# Reshaping a minibinder for a LytTR-type domain

The target is an HTH LytTR-type domain-containing protein from Lactobacillaceae: MGKNSLQEDEVLFHVHELTPPINDAINLLQNNTNVILAKLMSNDREEKIRFSEILYVEYIERQIFLYTKEKTYLLRQSLVNFINSSPEYLIQISKNTLVNVYAIAAFKPHLNGNLTVQLSSTEKLIVSRRYVSSIKNSLKKIAR

The starting design is a helical minibinder of 66 residues: MSAFEEFERTFRERFGDEAYEELMSQIESLAGLSLEEQEKVLDVLEREYGPNVRIVYLLFQLDLIQ

Folding the sequences together gives this model.
Amino acid sequence: MGKNSLQEDEVLFHVHELTPPINDAINLLQNNTNVILAKLMSNDREEKIRFSEILYVEYIERQIFLYTKEKTYLLRQSLVNFINSSPEYLIQISKNTLVNVYAIAAFKPHLNGNLTVQLSSTEKLIVSRRYVSSIKNSLKKIAR
Amino acid sequence: MSAFEEFERTFRERFGDEAYEELMSQIESLAGLSLEEQEKVLDVLEREYGPNVRIVYLLFQLDLIQ
Repeated sequence: MGKNSLQEDEVLFHVHELTPPINDAINLLQNNTNVILAKLMSNDREEKIRFSEILYVEYIERQIFLYTKEKTYLLRQSLVNFINSSPEYLIQISKNTLVNVYAIAAFKPHLNGNLTVQLSSTEKLIVSRRYVSSIKNSLKKIAR
Repeated sequence: MSAFEEFERTFRERFGDEAYEELMSQIESLAGLSLEEQEKVLDVLEREYGPNVRIVYLLFQLDLIQ
């Protein structure tokens, strides 16, 4: 369990022009950088998961909980840093919760101007009233 | 500017006016379906026109509540 301060990999493309096959290769490599290394909660094994597999995120007791369809993962990171490094489709719905907009099945009214978010996986999350307008703005940005 | 103006402009440019009118008609009718049926329709629309269709439906739902 030594230090893990390793040099990052890089890829260089030397081309005369960006052809469709080269653009496809660039896109493929960029999609691989949309993964995160996190600990599986059940056995502490580290796994690479794609951000797109995350249904929602909770920040509890200084840890990030990443919920996927089948498994829960842990990441020790500040919520601010997580938000700054996450894709735009993971949107904040309360002080400590983000949701994948593509995992949302429906919005329903809730008490006191709050909303209920029902996920396709049947979970229900509460959107704090303060975040409702920012959700709308985020969705408009994504829908461009 | 409405929530849909930028999406509408881009969509019409890519797929045409008739396809846009048909899409919005389908979006408006989704609320009357069960969530399971909505998902099936949205899966089809997403394959044809891309994932932004789902986001447009989410915006539509928010406007109905507001």

The site combines a largely hydrophobic helical face (Val101, Tyr102, Leu139, Ile142, Ala143), a strand running from Ala105 to Pro109, and the charged residues Lys136, Lys140 and Arg144. The binder lays its fourth helix across it. Residues numbered above 100 are always the target's, and every change is in the binder. All structures and outcomes here are computed, and none has been tested experimentally.

## Around the start of helix 4

What do Ser29Ala and Pro51Lys do together? Predicted binding is unchanged, so the starting design stays. Position 29 makes no lasting contact with the target, and lysine at 51 rests against Tyr102 as proline did.

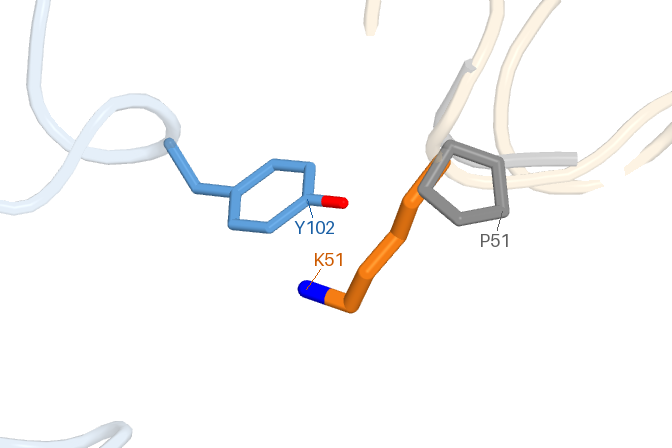
Pro51Lys beside Tyr102, with the old side chain in gray, the new one in orange and target residues in blue. These views use one predicted model apiece and draw its polar contacts as dashes; a bond that most other predictions lack is treated as absent in the text.

How does a mutant with Glu39Ile and Asn52Trp fare? It is predicted to bind far worse. Ile39 gains contact with Ala105 and Ser120, but Trp52 only leans on Ala143, losing the hydrogen bond that asparagine made to its backbone. A bulky ring may fit poorly at this helix end, though either change could be responsible.

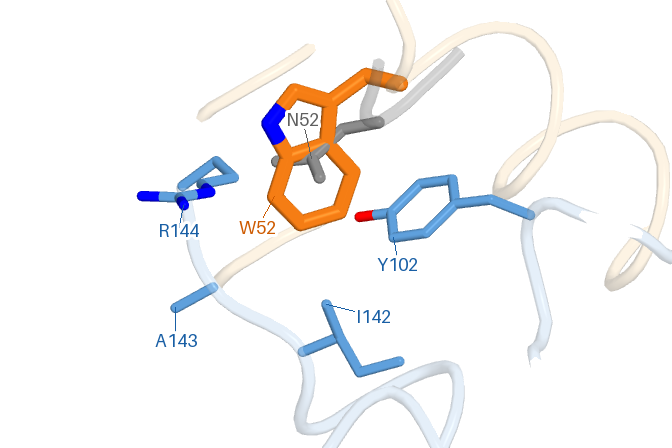
Asn52Trp with target residues Tyr102, Ile142, Ala143 and Arg144.

What if Pro51Lys is paired with Asn52Lys? This brings a predicted gain, and both changes are kept in the best design so far. Lys52 lies against Ala143 and hydrogen-bonds to the backbone of Arg144, a job suited to a long chain with an amine tip. Elsewhere in the binder, Glu39 gains a hydrogen bond to Ser120, and Arg54 meets Tyr102. Since Pro51Lys appeared neutral earlier, Lys52 is the likelier cause, although it is not tested alone.

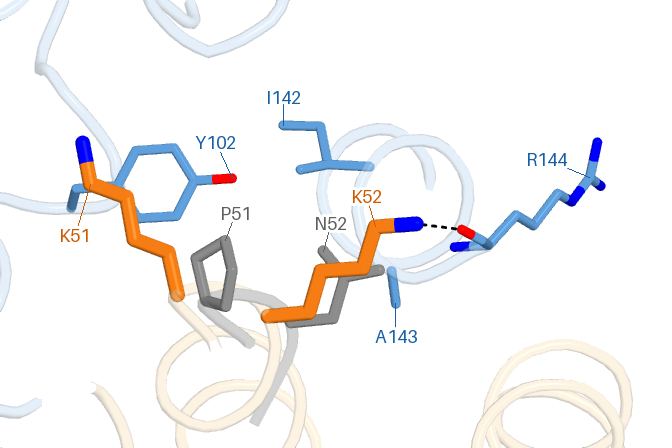
Asn52Lys and Pro51Lys with Tyr102, Ile142, Ala143 and Arg144.

## The hydrophobic face and its rim

Do Asp43Ser and Ile55Val make a difference? The pair is predicted to be tolerated, with no advantage, and is not kept. Position 43 has no stable contact. Ile55 sits among Val101, Tyr102, Leu139, Ile142 and Ala143, and valine, one carbon shorter, reaches all but Val101.

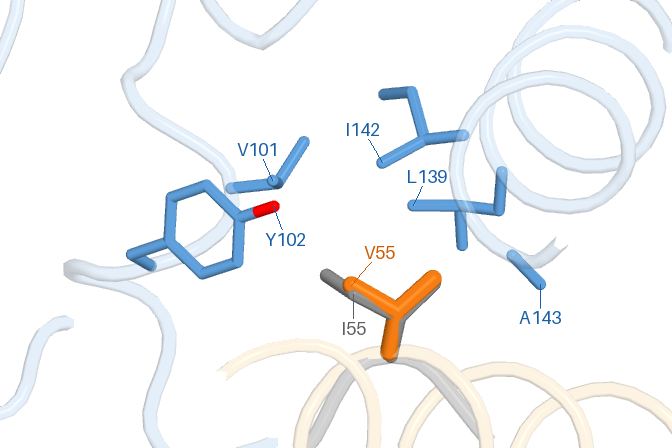
Ile55Val with Val101, Tyr102, Leu139, Ile142 and Ala143.

What comes of Thr10Lys with Leu35Ile? Predicted binding is improved, and this mutant becomes the best design so far. On helix 3, residue 35 trades its contact with Ala106 for one with Gln118, while Lys10 on helix 1 just brushes Arg144. The binder's Arg54 also gains a hydrogen bond to the Tyr102 backbone. A small shift in how the binder sits may explain the gain, but neither change can claim it alone.

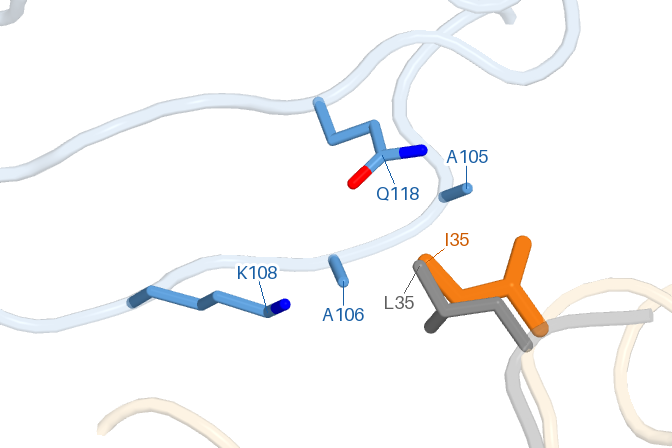
Leu35Ile with Ala105, Ala106, Lys108 and Gln118.

How does Ile55Val behave alongside Arg9Gln? There is no predicted gain or loss. Neither residue at 9 engages the target. Valine again gives up Val101, and the binder's Leu58 loses Leu139, apparently at little cost.

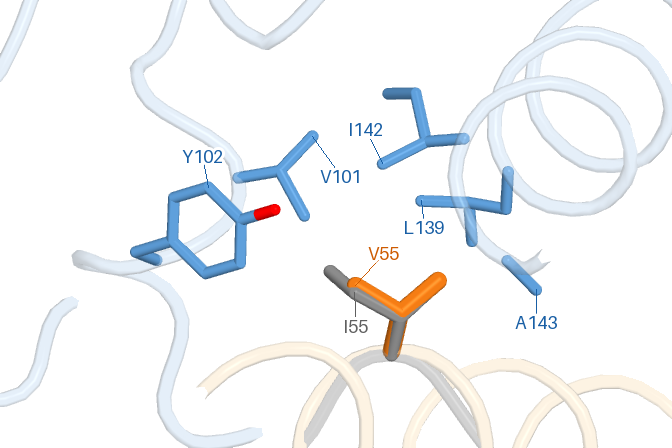
Ile55Val among Val101, Tyr102, Leu139, Ile142 and Ala143.

And alongside Tyr57Phe? Predicted binding again holds steady. Val55 keeps the same four neighbours, and the ring at 57 only grazes Ala105 with or without its hydroxyl. The binder's Gln61 loses a hydrogen bond to Ala105, while Glu39 gains contact with that residue.

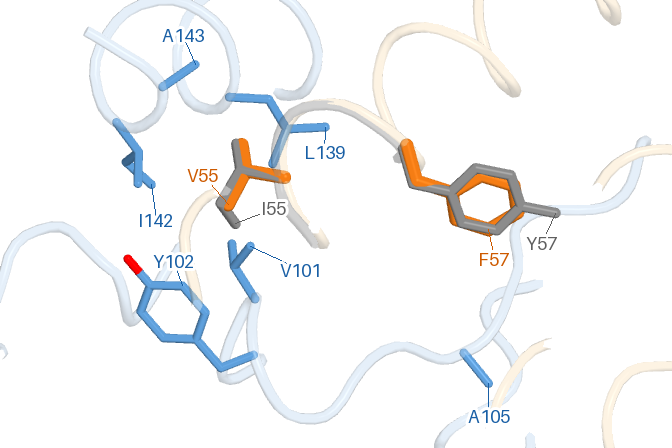
Ile55Val and Tyr57Phe with Val101, Tyr102, Ala105, Leu139, Ile142 and Ala143.

What about Gln26Glu with Ile55Val? This mutant is predicted to bind about as well as the best design so far, which keeps Ile55. The new charge on helix 2 finds no target partner, and only the Val101 contact goes. Across these pairings, a slightly smaller branched hydrophobe seems sufficient at 55.

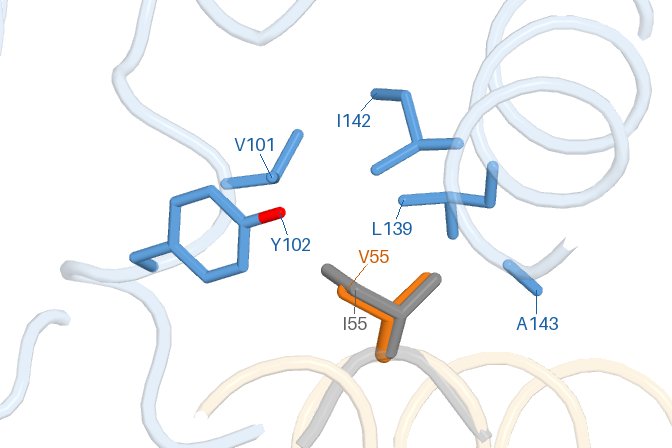
Ile55Val facing Val101, Tyr102, Leu139, Ile142 and Ala143.

## The backbone around Tyr102 and Ile104

What happens with Gln38Asn and Arg54Gln? The result is a predicted loss. Arg54 lies against Tyr102 and hydrogen-bonds to the backbones of both Tyr102 and Ile104, as its long chain and several donors allow. Glutamine keeps only the Ile104 bond. Asn38 also drops a faint contact with Ala105, and Gln61 loses its bond there, so the cost may be shared.

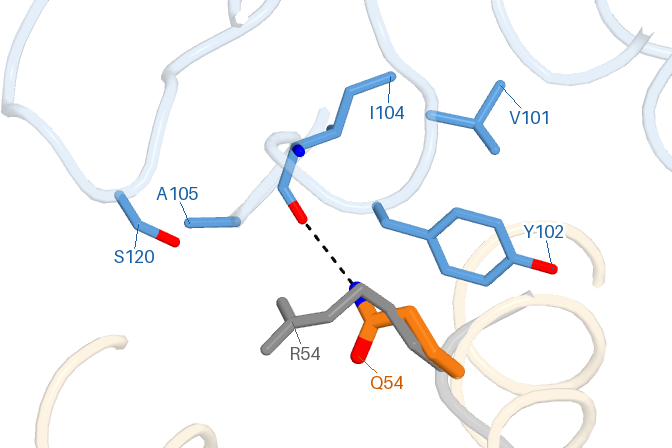
Arg54Gln with Val101, Tyr102, Ile104, Ala105 and Ser120.

How do Arg47Glu and Lys51Thr play out? They are predicted to impair binding. Position 47 has no regular target contact, and Thr51 still touches Tyr102. The notable difference is indirect: the binder's Arg54 loses both backbone hydrogen bonds. The changes may disturb its placement, though the contacts do not show how.

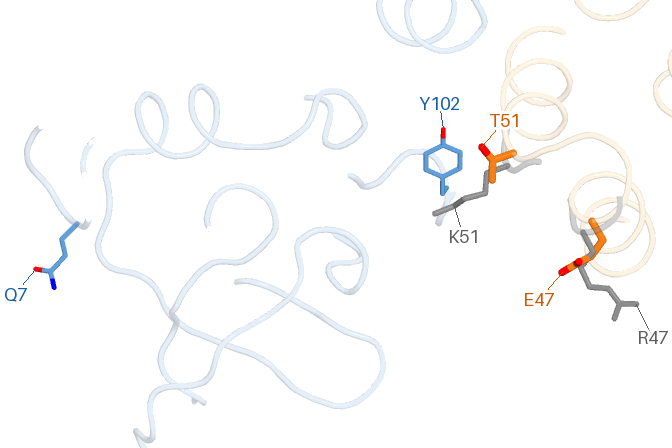
Lys51Thr and Arg47Glu with the target's Gln7 and Tyr102.

## Along helix 4 and out to helix 1

What is the effect of Glu6Val with Leu62Glu? Predicted binding is sharply reduced. Leu62 nestles against Phe107 and Lys136, whereas glutamate hardly reaches Phe107 and forms no salt bridge with the lysine. A charge probably suits this greasy spot poorly. Val6 makes closer contact with Arg144 than glutamate did, but the pair does not separate the two effects.

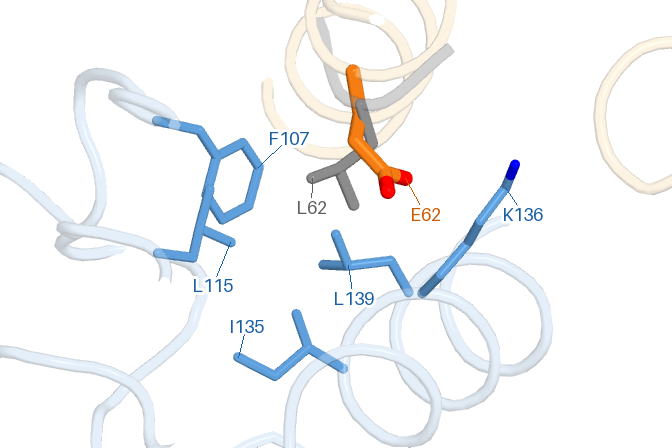
Leu62Glu with Phe107, Leu115, Ile135, Lys136 and Leu139.

Where do Glu6Ile and Ile55Thr lead? To a large predicted loss. Ile6 settles against Arg144, while Thr55 loses both Val101 and Tyr102. Threonine has nearly the shape of the tolerated valine, which suggests that its hydroxyl is unwelcome on this hydrophobic face. The change at 6 may contribute too.

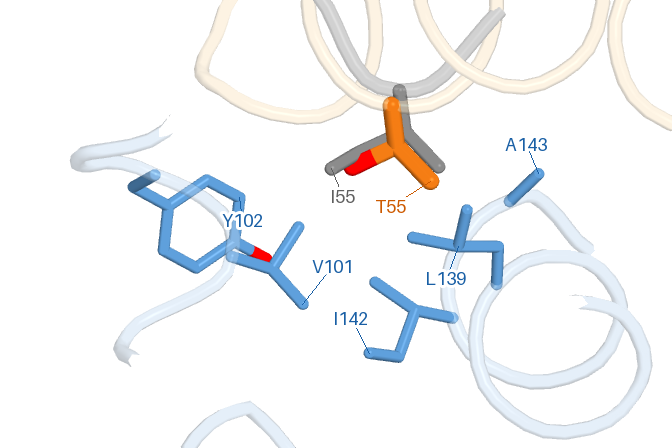
Ile55Thr with Val101, Tyr102, Leu139, Ile142 and Ala143.

What do Arg54Ile and Leu62Val bring? The mutant is predicted to bind worse. Val62 retains Phe107 and Lys136, and Ile54 still touches Tyr102, but a hydrocarbon side chain cannot make arginine's two hydrogen bonds. Gln61 also loses its hold on Ala105 and Ala106. These missing contacts seem a likelier cause than the smaller residue at 62.

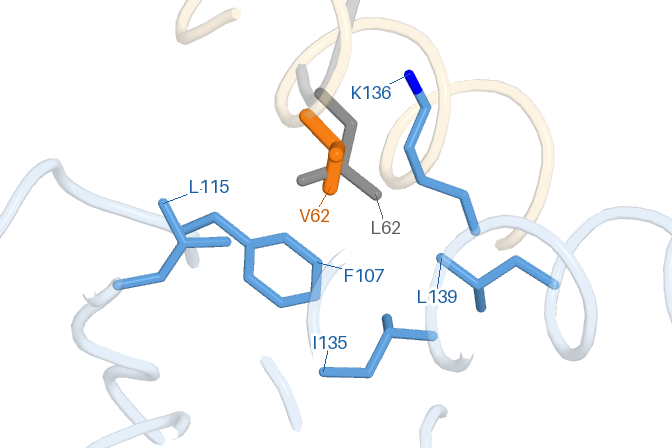
Leu62Val with Phe107, Leu115, Ile135, Lys136 and Leu139.

How does Glu6Ile fare with Phe7Lys? The combination is predicted to be damaging. Old and new residues alike only skim the target, position 6 at Arg144 and position 7 at Ala143, and two hydrogen bonds even appear elsewhere. The contacts do not explain the loss. Replacing an aromatic ring with a charge might unsettle the binder's own packing.

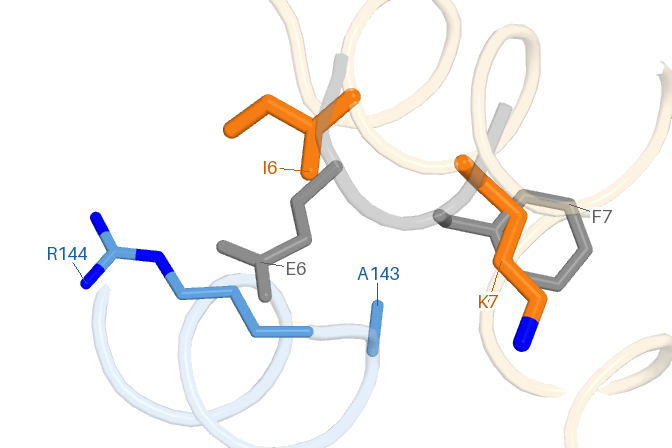
Glu6Ile and Phe7Lys with Ala143 and Arg144.

What if Arg54Met and Ile55Met come together? Predicted binding falls steeply. Met54 moves from Tyr102 to Ala105 and makes neither backbone hydrogen bond. Met55 stays on the hydrophobic face but loses Leu139, perhaps because a flexible, unbranched chain fills the space differently. Both positions may share the blame.

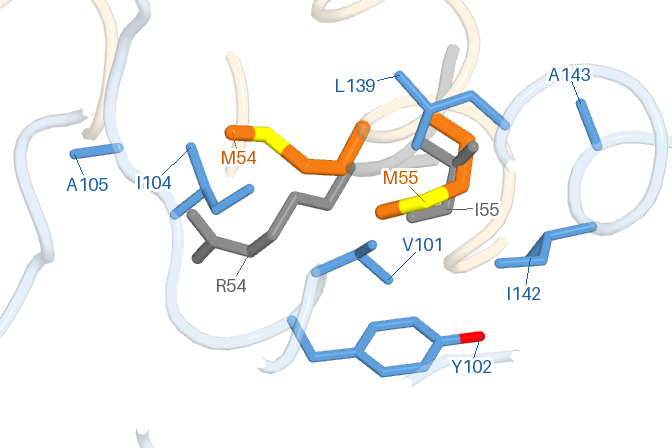
Ile55Met and Arg54Met with Val101, Tyr102, Ile104, Ala105, Leu139, Ile142 and Ala143.

Do Gln38Arg and Asp63Leu shift the balance? Predicted binding is essentially unchanged, and neither is adopted. Leu63 gives up the salt bridge to Lys136, and Arg38 only grazes Ala106. Arg54 and Gln61 each lose one hydrogen bond, while the binder's Tyr57 gains one to the Ala105 backbone. The salt bridge looks dispensable, although new contacts may be compensating.

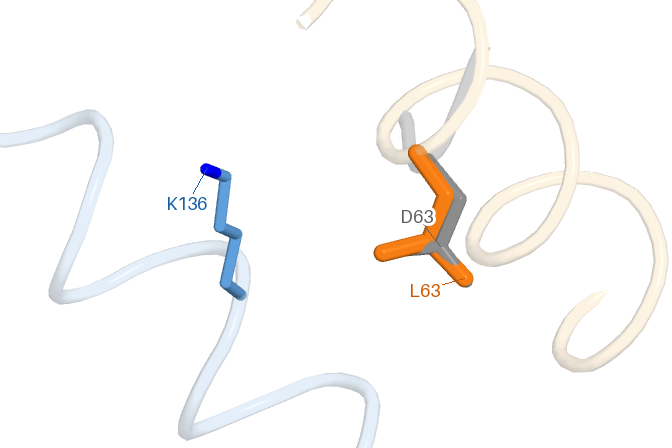
Asp63Leu beside Lys136.

What follows from Ile55Ser and Ile65Gln? The predicted loss is severe, and the binder can no longer be placed on the target with confidence. Ile55 covered the helical face, and Ile65 lay against Phe107, Lys108 and Pro109. Making both polar probably removes two hydrophobic anchors at once, but there are no reliable new contacts to inspect.

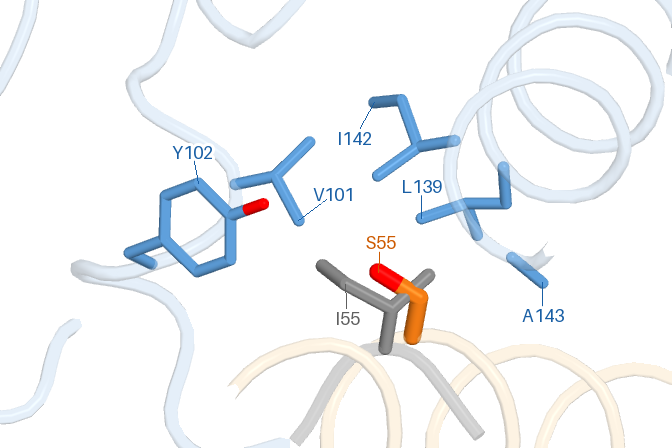
Ile55Ser with Val101, Tyr102, Leu139, Ile142 and Ala143.

## The strand and the edges of the site

How does the interface respond to Lys52Glu and Gln61Leu? They are predicted to impair binding greatly. Gln61 hydrogen-bonds to the backbone at Ala105 and Phe107, as an amide can along an exposed strand edge, while leucine merely touches Phe107. Glu52 loses both Ala143 and Arg144, plausibly because a carboxylate cannot donate a hydrogen bond as lysine does. Either loss could matter.

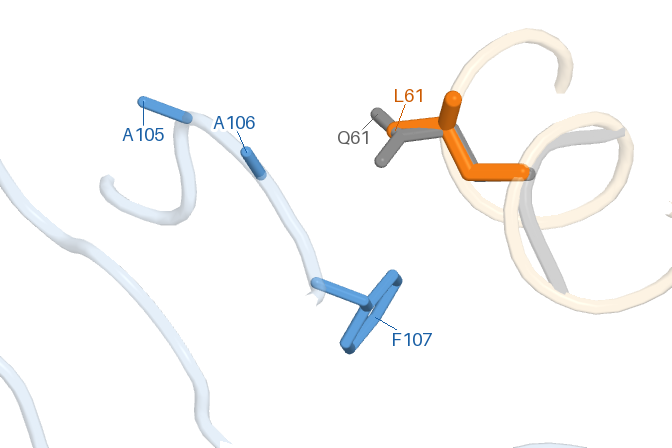
Gln61Leu with Ala105, Ala106 and Phe107.

What about Ile35Ala with Glu48Asp? Predicted binding is reduced. Alanine no longer reaches Gln118, and position 48 has no stable target contact in either form. The lost packing at 35 is the simplest explanation, though an effect of Asp48 on the binder itself remains possible.

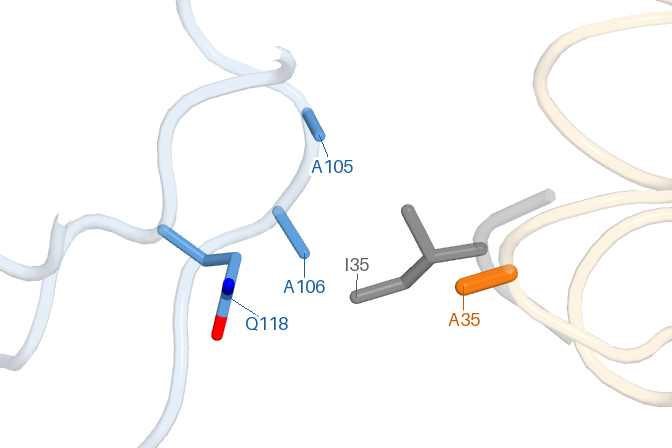
Ile35Ala with Ala105, Ala106 and Gln118.

## What this target wants

The best design overall carries Thr10Lys, Leu35Ile, Pro51Lys and Asn52Lys. It has a confidently modelled interface and is predicted to bind better than the start.

Its sequence is: MSAFEEFERKFRERFGDEAYEELMSQIESLAGLSIEEQEKVLDVLEREYGKKVRIVYLLFQLDLIQ

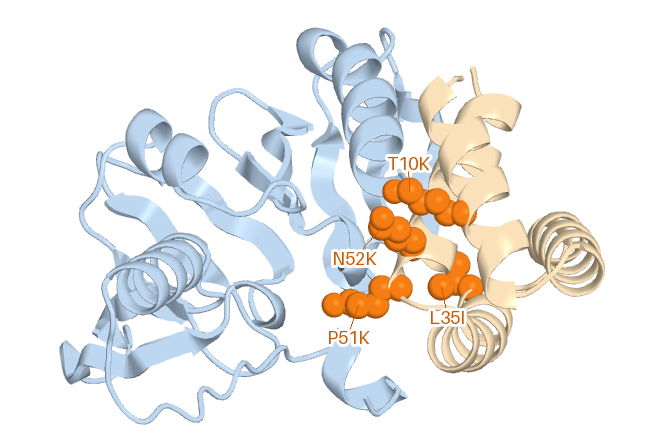
The whole final complex, with the target in pale blue, the binder in pale orange and side chains that differ from the start as orange spheres.

The predictions favor a hydrophobic stripe along helix 4. Position 55 does best with isoleucine or valine against Tyr102, Leu139, Ile142 and Ala143. Leu62 and Ile65 cover the region around Phe107, supported by Leu58 and Leu59, which were never varied.

Beside that stripe, they favor polar side chains that reach the target's backbone: lysine at 52 for Arg144, arginine at 54 for Tyr102 and Ile104, and glutamine at 61 for Ala105 and Phe107. On helix 3, Ile35 against Gln118 and Glu39 bonded to Ser120 appear worth keeping. There seems to be more freedom at 9, 26, 29, 43 and 63.

Because changes came in pairs, the warnings are inferences. The predictions argue against polar or charged residues at 55, 62 and 65, tryptophan or glutamate at 52, alanine at 35, and trading the hydrogen bonds of Arg54 or Gln61 for hydrophobic contact alone.